# Antibody substitutions against an iron-sulfur cluster biosynthesis family protein

The target, an iron-sulfur cluster biosynthesis family protein from Chengkuizengella (possibly one domain of it): MQITITESAKNELMNKVNTDQYYIKLAHDAEGCGCIMSGVAQLWIVDEKDEFDLESNSEPFSILYDSRHEVFFEQEMKLDYIPNKKSFSLSSKQQIYNASMNLYKK

The starting antibody Fv, numbered sequentially along its heavy (H:) and light (L:) chains, with unprefixed residues below belonging to the target: VH: DVQLQESGPSLVKPSQTLSLTCSVTGDSITSGYWSWIRKFPGNRLEYMGYVSYRGSTKYNPSLKSRISITRDTSKNQYYLDLNSVTTEDTATYYCANLFRGYWGQGTLVTVSA VL: DIVLTQSPATLSVTPGNSVSLSCRASQSIGLNLHWYQQKSHESPRLLIKAAFILASGIPSRFSGSGSGTDFTLSINSVETEDFGMYFCQQYDSTPFTFGGGTKLEIK

This is the structural model for those sequences.
């Protein structure tokens, strides 16, 4: 899985997260959205990797993702930050996964 | 297209080691989790274990100490060794990636004196 | 170990009718469940990914629903090629486990 981090997203993540101490994880959360048959993409701050977590191909830092949930995403995606909305956006060439993501500490 | 293909002997004697190879094309075994599964007579399926993208392994406790899963990343292959087999180990053996739902063709291994 | 209980064990259906197959997990597995079809002497064929996502090349008459512990595979207007064994597989935690299967047969 390759995630292109835009300069805007990089700056916001570096401002809010000590990446020497924490990981950033792309999550697919079915329980938090209230959707029984689907879920929502979210960004999490986590202090450790879970058993099935993989590192995405991204710069300047890796974004974790659960390999069991890879099926919900595409192999090439873009993570952006929209300053006037104060939120992140996850998209690909084909679709928008989440137009307004917050960063949650877990 | 991702393809998995099992190879190895179809007949093994009791007390010997069953050894199988999975050849993977269209994806790298250094990405994701790669498993061995067997189907017994009577259609019961059993997960045997995986090897991860980093080469770590995790085995079904039911096979503890008898099973070894290894890999050769230069050949894009991973392997099953099952020690001290009995006739109860007669099954069709599959390699699979269970998160992505990829399965090999399967190979019948008979354990018989 | 997470037990997957499939029901019914055998389901007899006339082609053109619709059916539903059940898979129940002994604990919550979220959406971490695949559905497979397996015909005699063939490898498992992935039908439904992650409880509800139709796999590539699978006809739209197949669908999946559910989460947590209760999952359903539905076949709308069964065709003769659909007869065979169906099983669920959880990938939430090791050891990964499989349902006992449902045999779909012609009535």
């Amino acid at each position: 899985m390759q995630i292109t981090i835009t300069e805007s997203a990089k700056n916001e993540l570096m401002n809010k997260v000590n990446t020497d101490q924490y990981y950033i994880k792309l999550a697919h959360d079915a329980e938090g959205c209230g959707c029984i048959m689907s879920g929502v993409a979210q960004l999490w701050i986590v202090d450790e990797k879970d058993e099935f977590d993989l590192e995405s191909n991204s710069e300047p830092f890796s974004i974790l993702y659960d390999s069991r949930h890879e099926v919900f995403f595409e192999q090439e995606m873009k993570l952006d930050y929209i300053p006037n909305k104060k939120s992140f956006s996850l998209s690909s060439k084909q679709q928008i996964y989440n137009a307004s993501m917050n960063l949650y500490k877990k | 297209d991702v393809q998995l293909q099992e190879s190895g002997p179809s007949l093994v004697k009791p007390s010997q080691t069953l050894s199988l190879t999975c050849s993977v094309t269209g994806d790298s075994i250094t990405s994701g989790y790669w498993s061995w599964i067997r189907k017994f007579p009577g259609n019961r399926l059993e997960y045997m274990g995986y090897v991860s993208y980093r080469g770590s392994t995790k085995y079904n406790p039911s096979l503890k100490s008898r099973i070894s899963i290894t890999r050769d990343t230069s050949k894009n292959q991973y392997y099953l060794d099952l020690n001290s087999v009995t006739t109860e180990d007669t099954a069709t053996y599959y390699c699979a990636n269970l998160f992505r739902g990829y399965w090999g063709q399967g190979t019948l291994v008979t354990v018989s004196a | 170990d997470i037990v997957l209980t499939q029901s019914p064990a055998t389901l007899s259906v006339t082609p053109g009718n619709s059916v539903s197959l059940s898979c129940r997990a002994s604990q919550s597995i979220g959406l971490n469940l695949h559905w497979y079809q397996q015909k005699s002497h063939e490898s498992p064929r992935l039908l439904i990914k992650a409880a509800f996502i139709l796999a590539s090349g699978i006809p739209s008459r197949f669908s999946g629903s559910g989460s947590g512990t209760d999952f359903t595979l539905s076949i709308n207007s069964v065709e003769t090629e659909d007869f065979g064994m169906y099983f669920c597989q959880q990938y939430d935690s090791t050891p990964f486990t499989f349902g006992g299967g449902t045999k779909l047969e012609i009535k």

All structures and changes in binding here are computed, not measured.

## L:F96->L

What does leucine do at this CDR-L3 position? L:F96->L is predicted to boost binding. The phenylalanine packs against target F52, whereas leucine makes no steady contact. Nearby, H:Y50 leaves target F52, H:Y33 trades S67 for L54 and a hydrogen bond to the D53 backbone, and H:Y53 bonds to E55. The smaller residue may let the heavy chain settle against the D53–E55 strand. This variant becomes the reference, the design that substitutions build on and are compared with.

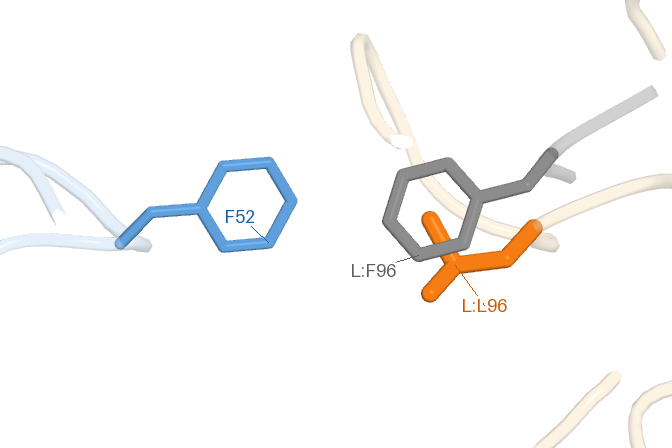
L:F96->L beside target F52, with the old side chain gray, the new one orange and target residues blue. Here and below, any dashes link polar atoms that lie close in one sampled model; the discussion ignores those that don't recur across predictions.

## H:R100->D

What follows from reversing a charge in CDR-H3? H:R100->D is predicted to diminish binding sharply, and the complex cannot be modelled with confidence. Arginine forms a salt bridge with E70 on the target's helix. Aspartate would probably replace that attraction with repulsion. The reference keeps arginine.

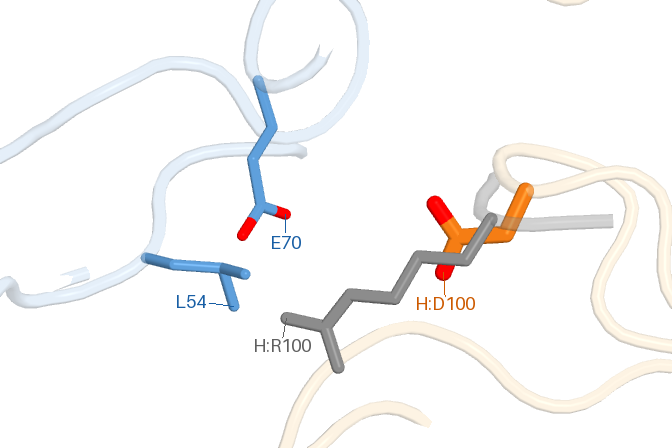
H:R100->D with target L54 and E70.

## H:Y53->F

How does phenylalanine compare with tyrosine in CDR-H2? H:Y53->F is predicted to diminish binding greatly. The tyrosine lies against L54 and E55 and hydrogen-bonds to E55. Phenylalanine keeps the ring but lacks the hydroxyl, so that bond probably matters, although no reliable pose emerges to confirm it. Tyrosine stays.

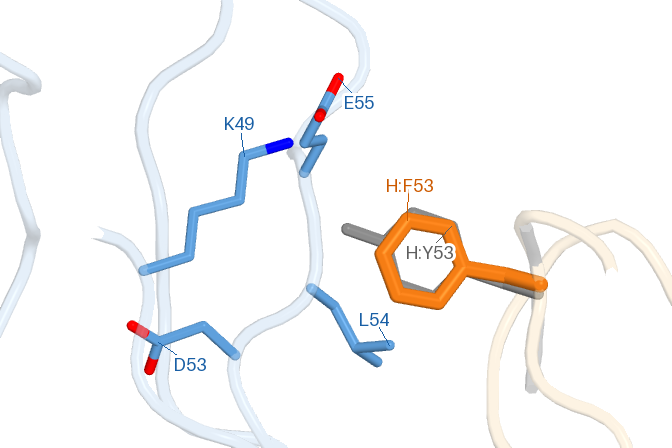
H:Y53->F with target K49, D53, L54 and E55.

## H:Y33->E and H:Y53->N

What happens with smaller polar residues in CDR-H1 and CDR-H2? Together, H:Y33->E and H:Y53->N are predicted to diminish binding steeply. H:Y33 bonds to the backbone of E51 and D53 and packs on target F52 and L54; glutamate offers only a bond to S67. H:N53 still touches L54 but exchanges E55 for the D53 backbone. The new bonds seem poor compensation for the lost rings, and the reference stands.

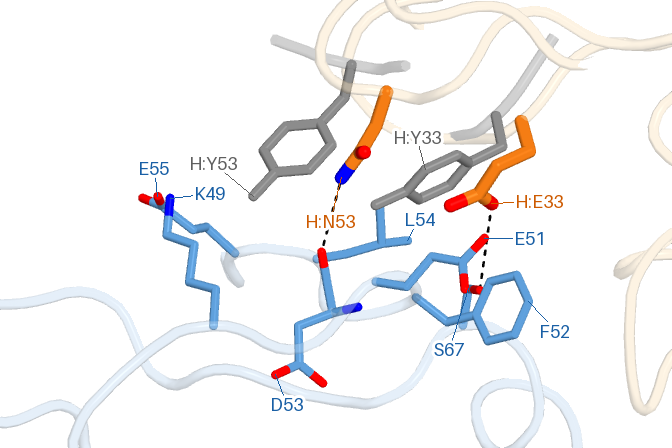
H:Y33->E and H:Y53->N among target K49, E51 to E55, and S67.

## H:G32->L and L:L31->V

How do aliphatic substitutions in CDR-H1 and CDR-L1 fare? H:G32->L with L:L31->V is predicted to diminish binding severely, leaving the antibody's placement uncertain. H:G32 only grazes L54, and L:L31 only brushes I36 and F72, so these contacts do not explain the drop. Replacing glycine might crowd or reshape the loop. Neither substitution is kept.

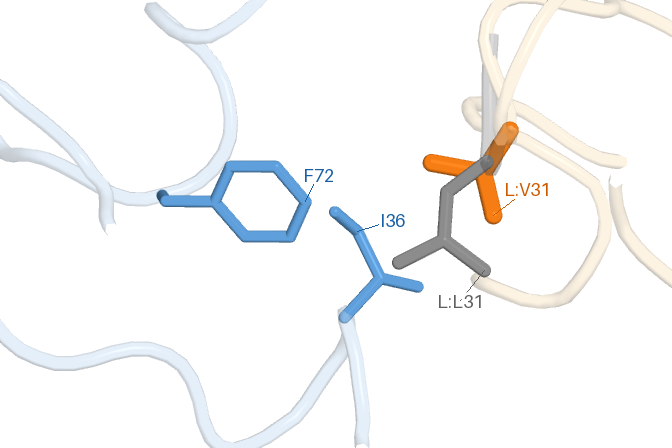
L:L31->V near target I36 and F72.

## H:G32->S and H:Y50->N

What about serine in CDR-H1 and asparagine in CDR-H2? The pair H:G32->S and H:Y50->N is predicted to diminish binding by a wide margin. Serine, like glycine, scarcely reaches L54. Asparagine loses the tyrosine's hydrogen bond to E51, probably because it is too short. H:Y53 also loses its bond to E55, and L:I53 leaves V71. Either substitution could contribute, and both are dropped.

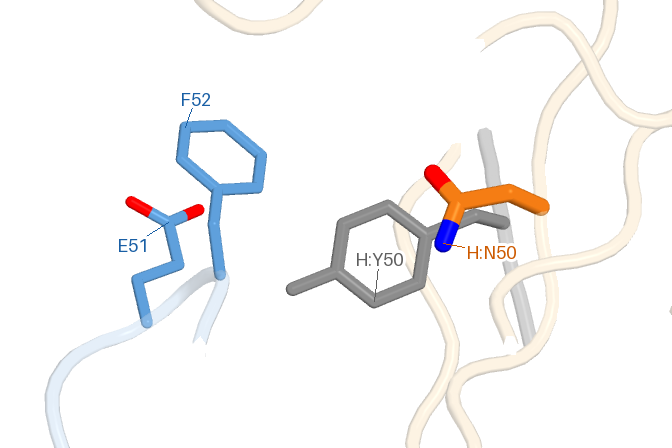
H:Y50->N beside target E51 and F52.

## H:S31->N and H:R54->E

What comes of asparagine in CDR-H1 and a charge reversal in CDR-H2? H:S31->N and H:R54->E are predicted to boost binding. Arginine pairs with E55 but sits near the positive K49; glutamate pairs with K49 but sits near the negative E55. H:Y53 adds a bond to K49, H:Y33 packs on D53, and H:N31 lightly touches Y65, where serine had no steady contact. Engaging K49 may be the better trade, though neither substitution is tested alone. Both enter the reference.

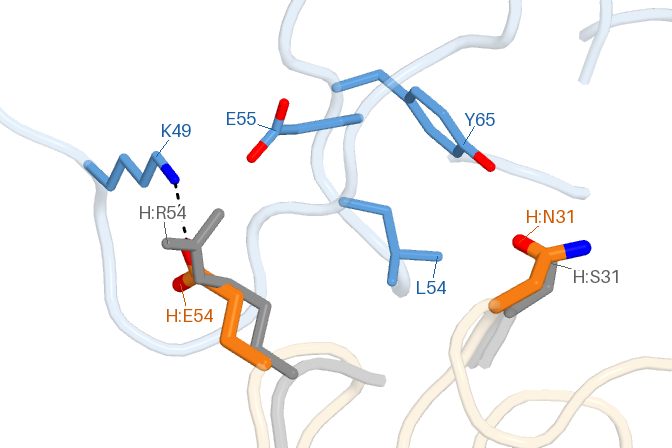
H:R54->E and H:S31->N with target K49, L54, E55 and Y65.

## H:F99->Q and L:Y91->F

What is the effect of changing aromatics in both CDR3 loops? H:F99->Q plus L:Y91->F is predicted to diminish binding heavily, with no trustworthy pose. H:F99 packs against target F52, S67 and R68, while L:Y91 rests on R68. Polar glutamine may suit that packing poorly, but the missing tyrosine hydroxyl could matter too. The reference is unchanged.

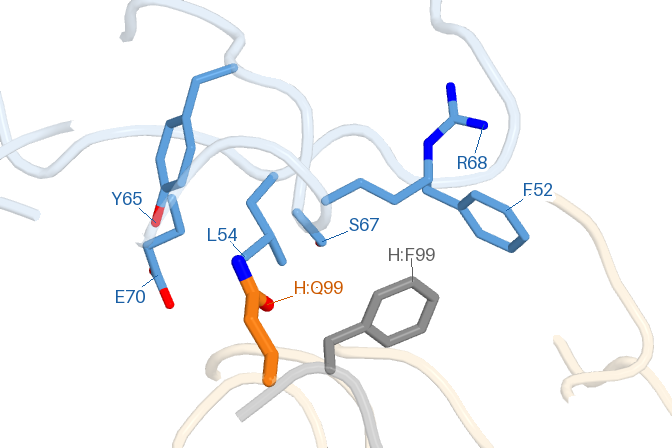
H:F99->Q, laid onto the earlier design's pose, with target F52, L54, Y65, S67, R68 and E70.

## H:G32->R and L:F52->G

How does the design respond to arginine in CDR-H1 and glycine in CDR-L2? H:G32->R and L:F52->G are predicted to diminish binding. Arginine reaches further than glycine, forming a salt bridge with E70 and a hydrogen bond to Q75. However, L:G52 gives up the ring's packing on M37 and F72, and L:I53, H:Y33 and H:K58 also lose packing. These losses may outweigh the polar gains. The variant is set aside.

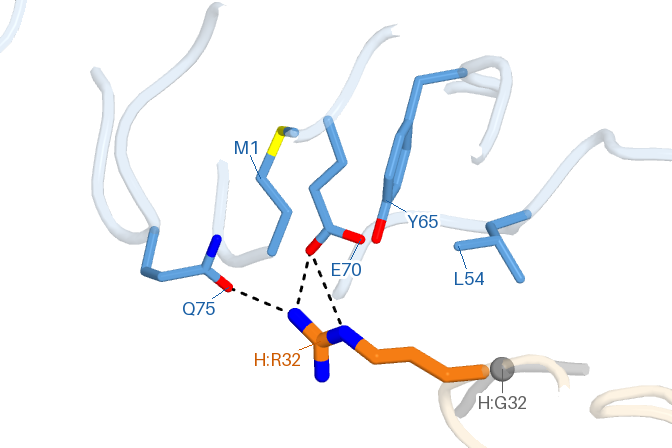
H:G32->R with target M1, L54, Y65, E70 and Q75.

## H:Y50->K and L:D92->E

What do lysine in CDR-H2 and a longer acid in CDR-L3 bring? Combined, H:Y50->K and L:D92->E are predicted to diminish binding. Lysine turns the hydrogen bond with E51 into a salt bridge, and glutamate keeps aspartate's salt bridge and backbone bond to R68. The contacts leave the decline unexplained, though more flexible side chains may cost more to hold in place. Neither carries forward.

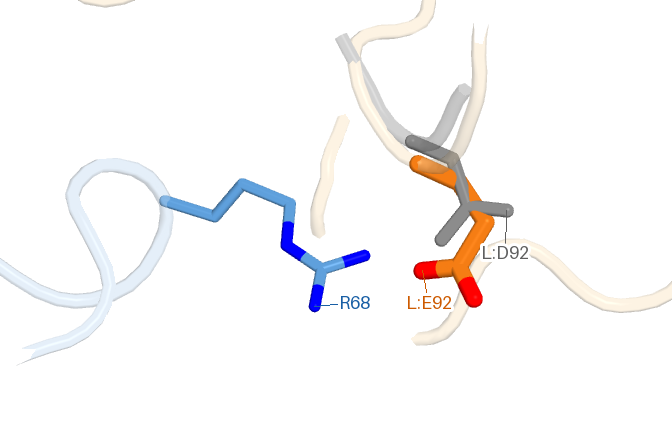
L:D92->E beside target R68.

## L:N32->Q and L:F52->K

Where do substitutions in CDR-L1 and CDR-L2 lead? L:N32->Q with L:F52->K is predicted to diminish binding strongly. Glutamine packs on R68 as asparagine does, but lysine abandons M37 and F72 and just skims I36. As with glycine at L:52, losing the ring from a hydrophobic patch is a plausible cause, though not an isolated one. The reference holds.

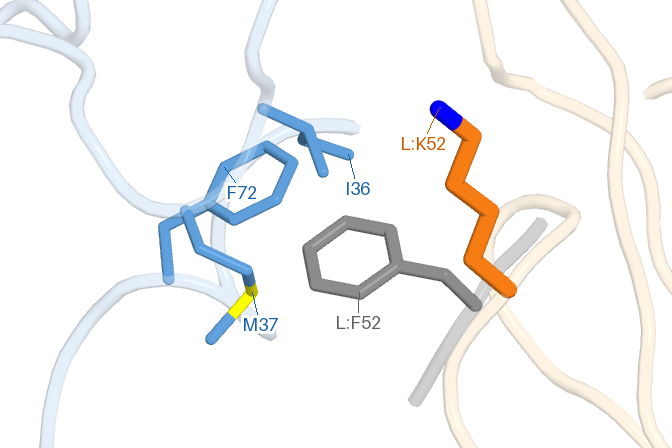
L:F52->K near target I36, M37 and F72.

## H:Y33->F and H:F99->P

How do phenylalanine in CDR-H1 and proline in CDR-H3 perform? H:Y33->F and H:F99->P are predicted to diminish binding drastically, and the modelled arrangement is unreliable. Phenylalanine lacks the hydroxyl with which H:Y33 can bond to the backbone of E51 and D53. Proline may bend CDR-H3 and forfeit packing on target F52, S67 and R68. Both are discarded.

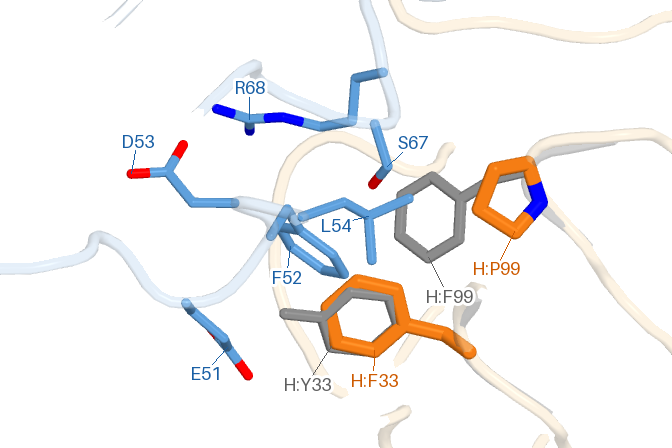
H:Y33->F and H:F99->P with target E51 to L54, S67 and R68.

## H:F99->I and L:N32->F

What results from isoleucine in CDR-H3 and phenylalanine in CDR-L1? H:F99->I and L:N32->F are predicted to boost binding. Isoleucine preserves the packing on target F52, S67 and R68, so a ring appears unnecessary there. L:F32 extends asparagine's contact with R68 to H69. H:Y50 now packs on E51 and target F52, which L:T94 leaves, and H:Y33 shifts a backbone bond from E51 to target F52. Broader nonpolar contact may explain the gain, and the pair joins the reference.

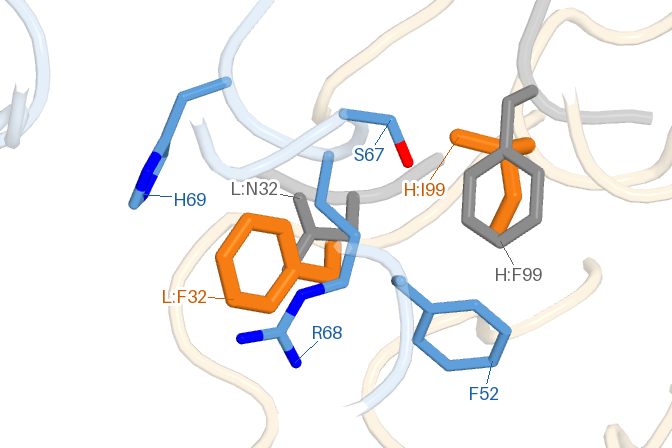
H:F99->I and L:N32->F with target F52, S67, R68 and H69.

## H:I99->N and L:F32->N

What if both positions carry asparagine? H:I99->N and L:F32->N are predicted to diminish binding substantially. H:N99 still touches target F52 and bonds to S67, but no longer packs on R68, while L:N32 loses H69. Because earlier references also carry L:N32, the polar residue at H:99 is the likelier cause of so large a drop. The reference retains H:I99 and L:F32.

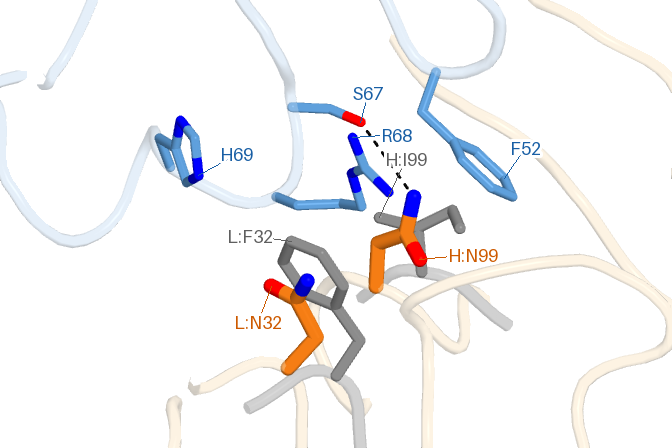
H:I99->N and L:F32->N with target F52, S67, R68 and H69.

## H:K58->G and L:Y91->Q

What do glycine in CDR-H2 and glutamine in CDR-L3 change? H:K58->G and L:Y91->Q are predicted to diminish binding markedly. Glycine removes the packing and salt bridge with E51. L:Q91 trades packing on R68 for a backbone hydrogen bond, L:D92 loses its salt bridge to R68, and framework L:K49 leaves V71. New contacts from L:T94 and L:L96 to target F52 apparently cannot offset this, and the variant is not adopted.

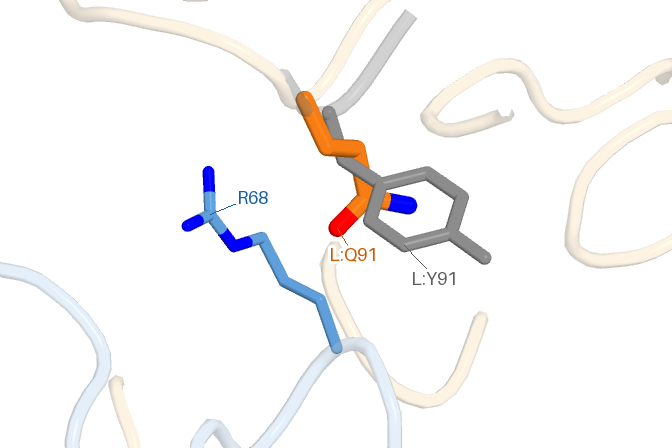
L:Y91->Q beside target R68.

## H:Y53->H

How does histidine behave at this CDR-H2 position? H:Y53->H is predicted to diminish binding. It still packs on L54 but loses the tyrosine's packing on E55 and its hydrogen bonds to K49 and E55. Together with the phenylalanine variant, this suggests that the site favors a hydroxyl at tyrosine's reach. The reference keeps H:Y53.

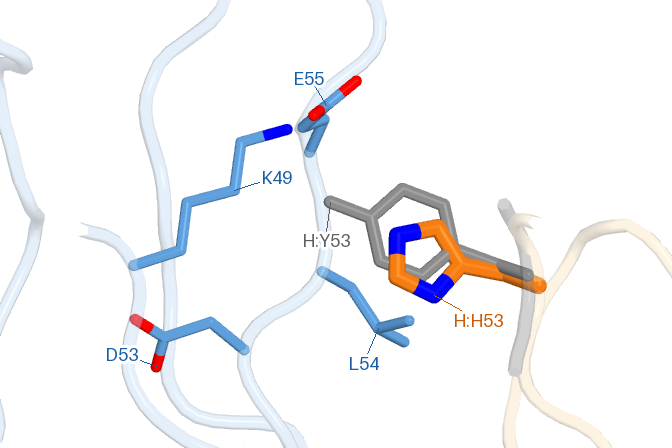
H:Y53->H with target K49, D53, L54 and E55.

## The resulting design

The best design carries L:F96->L, H:S31->N, H:R54->E, H:F99->I and L:N32->F. It is predicted to bind far better than the start, with a confidently modelled interface.

Its sequences: VH: DVQLQESGPSLVKPSQTLSLTCSVTGDSITNGYWSWIRKFPGNRLEYMGYVSYEGSTKYNPSLKSRISITRDTSKNQYYLDLNSVTTEDTATYYCANLIRGYWGQGTLVTVSA VL: DIVLTQSPATLSVTPGNSVSLSCRASQSIGLFLHWYQQKSHESPRLLIKAAFILASGIPSRFSGSGSGTDFTLSINSVETEDFGMYFCQQYDSTPLTFGGGTKLEIK

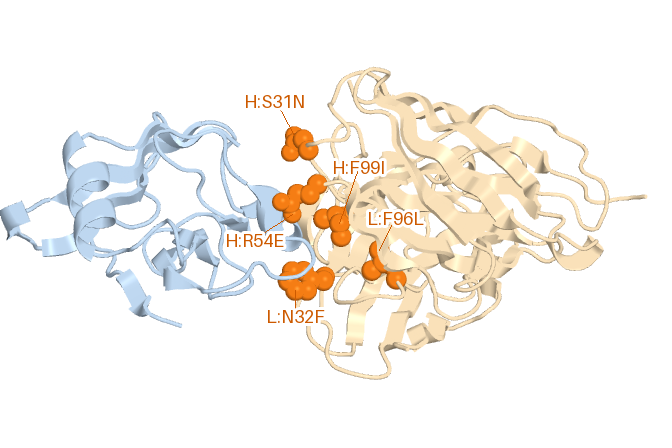
The whole final complex, with the target pale blue, the antibody pale orange and side chains that differ from the start as orange spheres.

## What this target wants from a binder

Along the target's K49–E55 loop and strand, the predictions favor tyrosines at H:33, H:50 and H:53, which combine packing with hydrogen bonds. They also favor an acid at H:54 facing K49 and a lysine at H:58 facing E51. Near target F52, leucine is preferred to phenylalanine at L:96.

On the S67–F72 helix, they favor a hydrophobic residue at H:99, arginine at H:100 for E70, and L:F32, L:Y91 and L:D92 around R68. L:F52 covers F72, while L:K49 and L:I53 pack on V71.

The predictions argue against replacing the interface tyrosines, an acid at H:100, polar residues or proline at H:99, and losing the ring at L:52. No variant replacing H:G32 is favored, and added polar bonds generally fail to make up for lost packing. Only the preferences at L:96, H:53 and H:100 rest on single substitutions; the others are inferred from pairs or modelled contacts.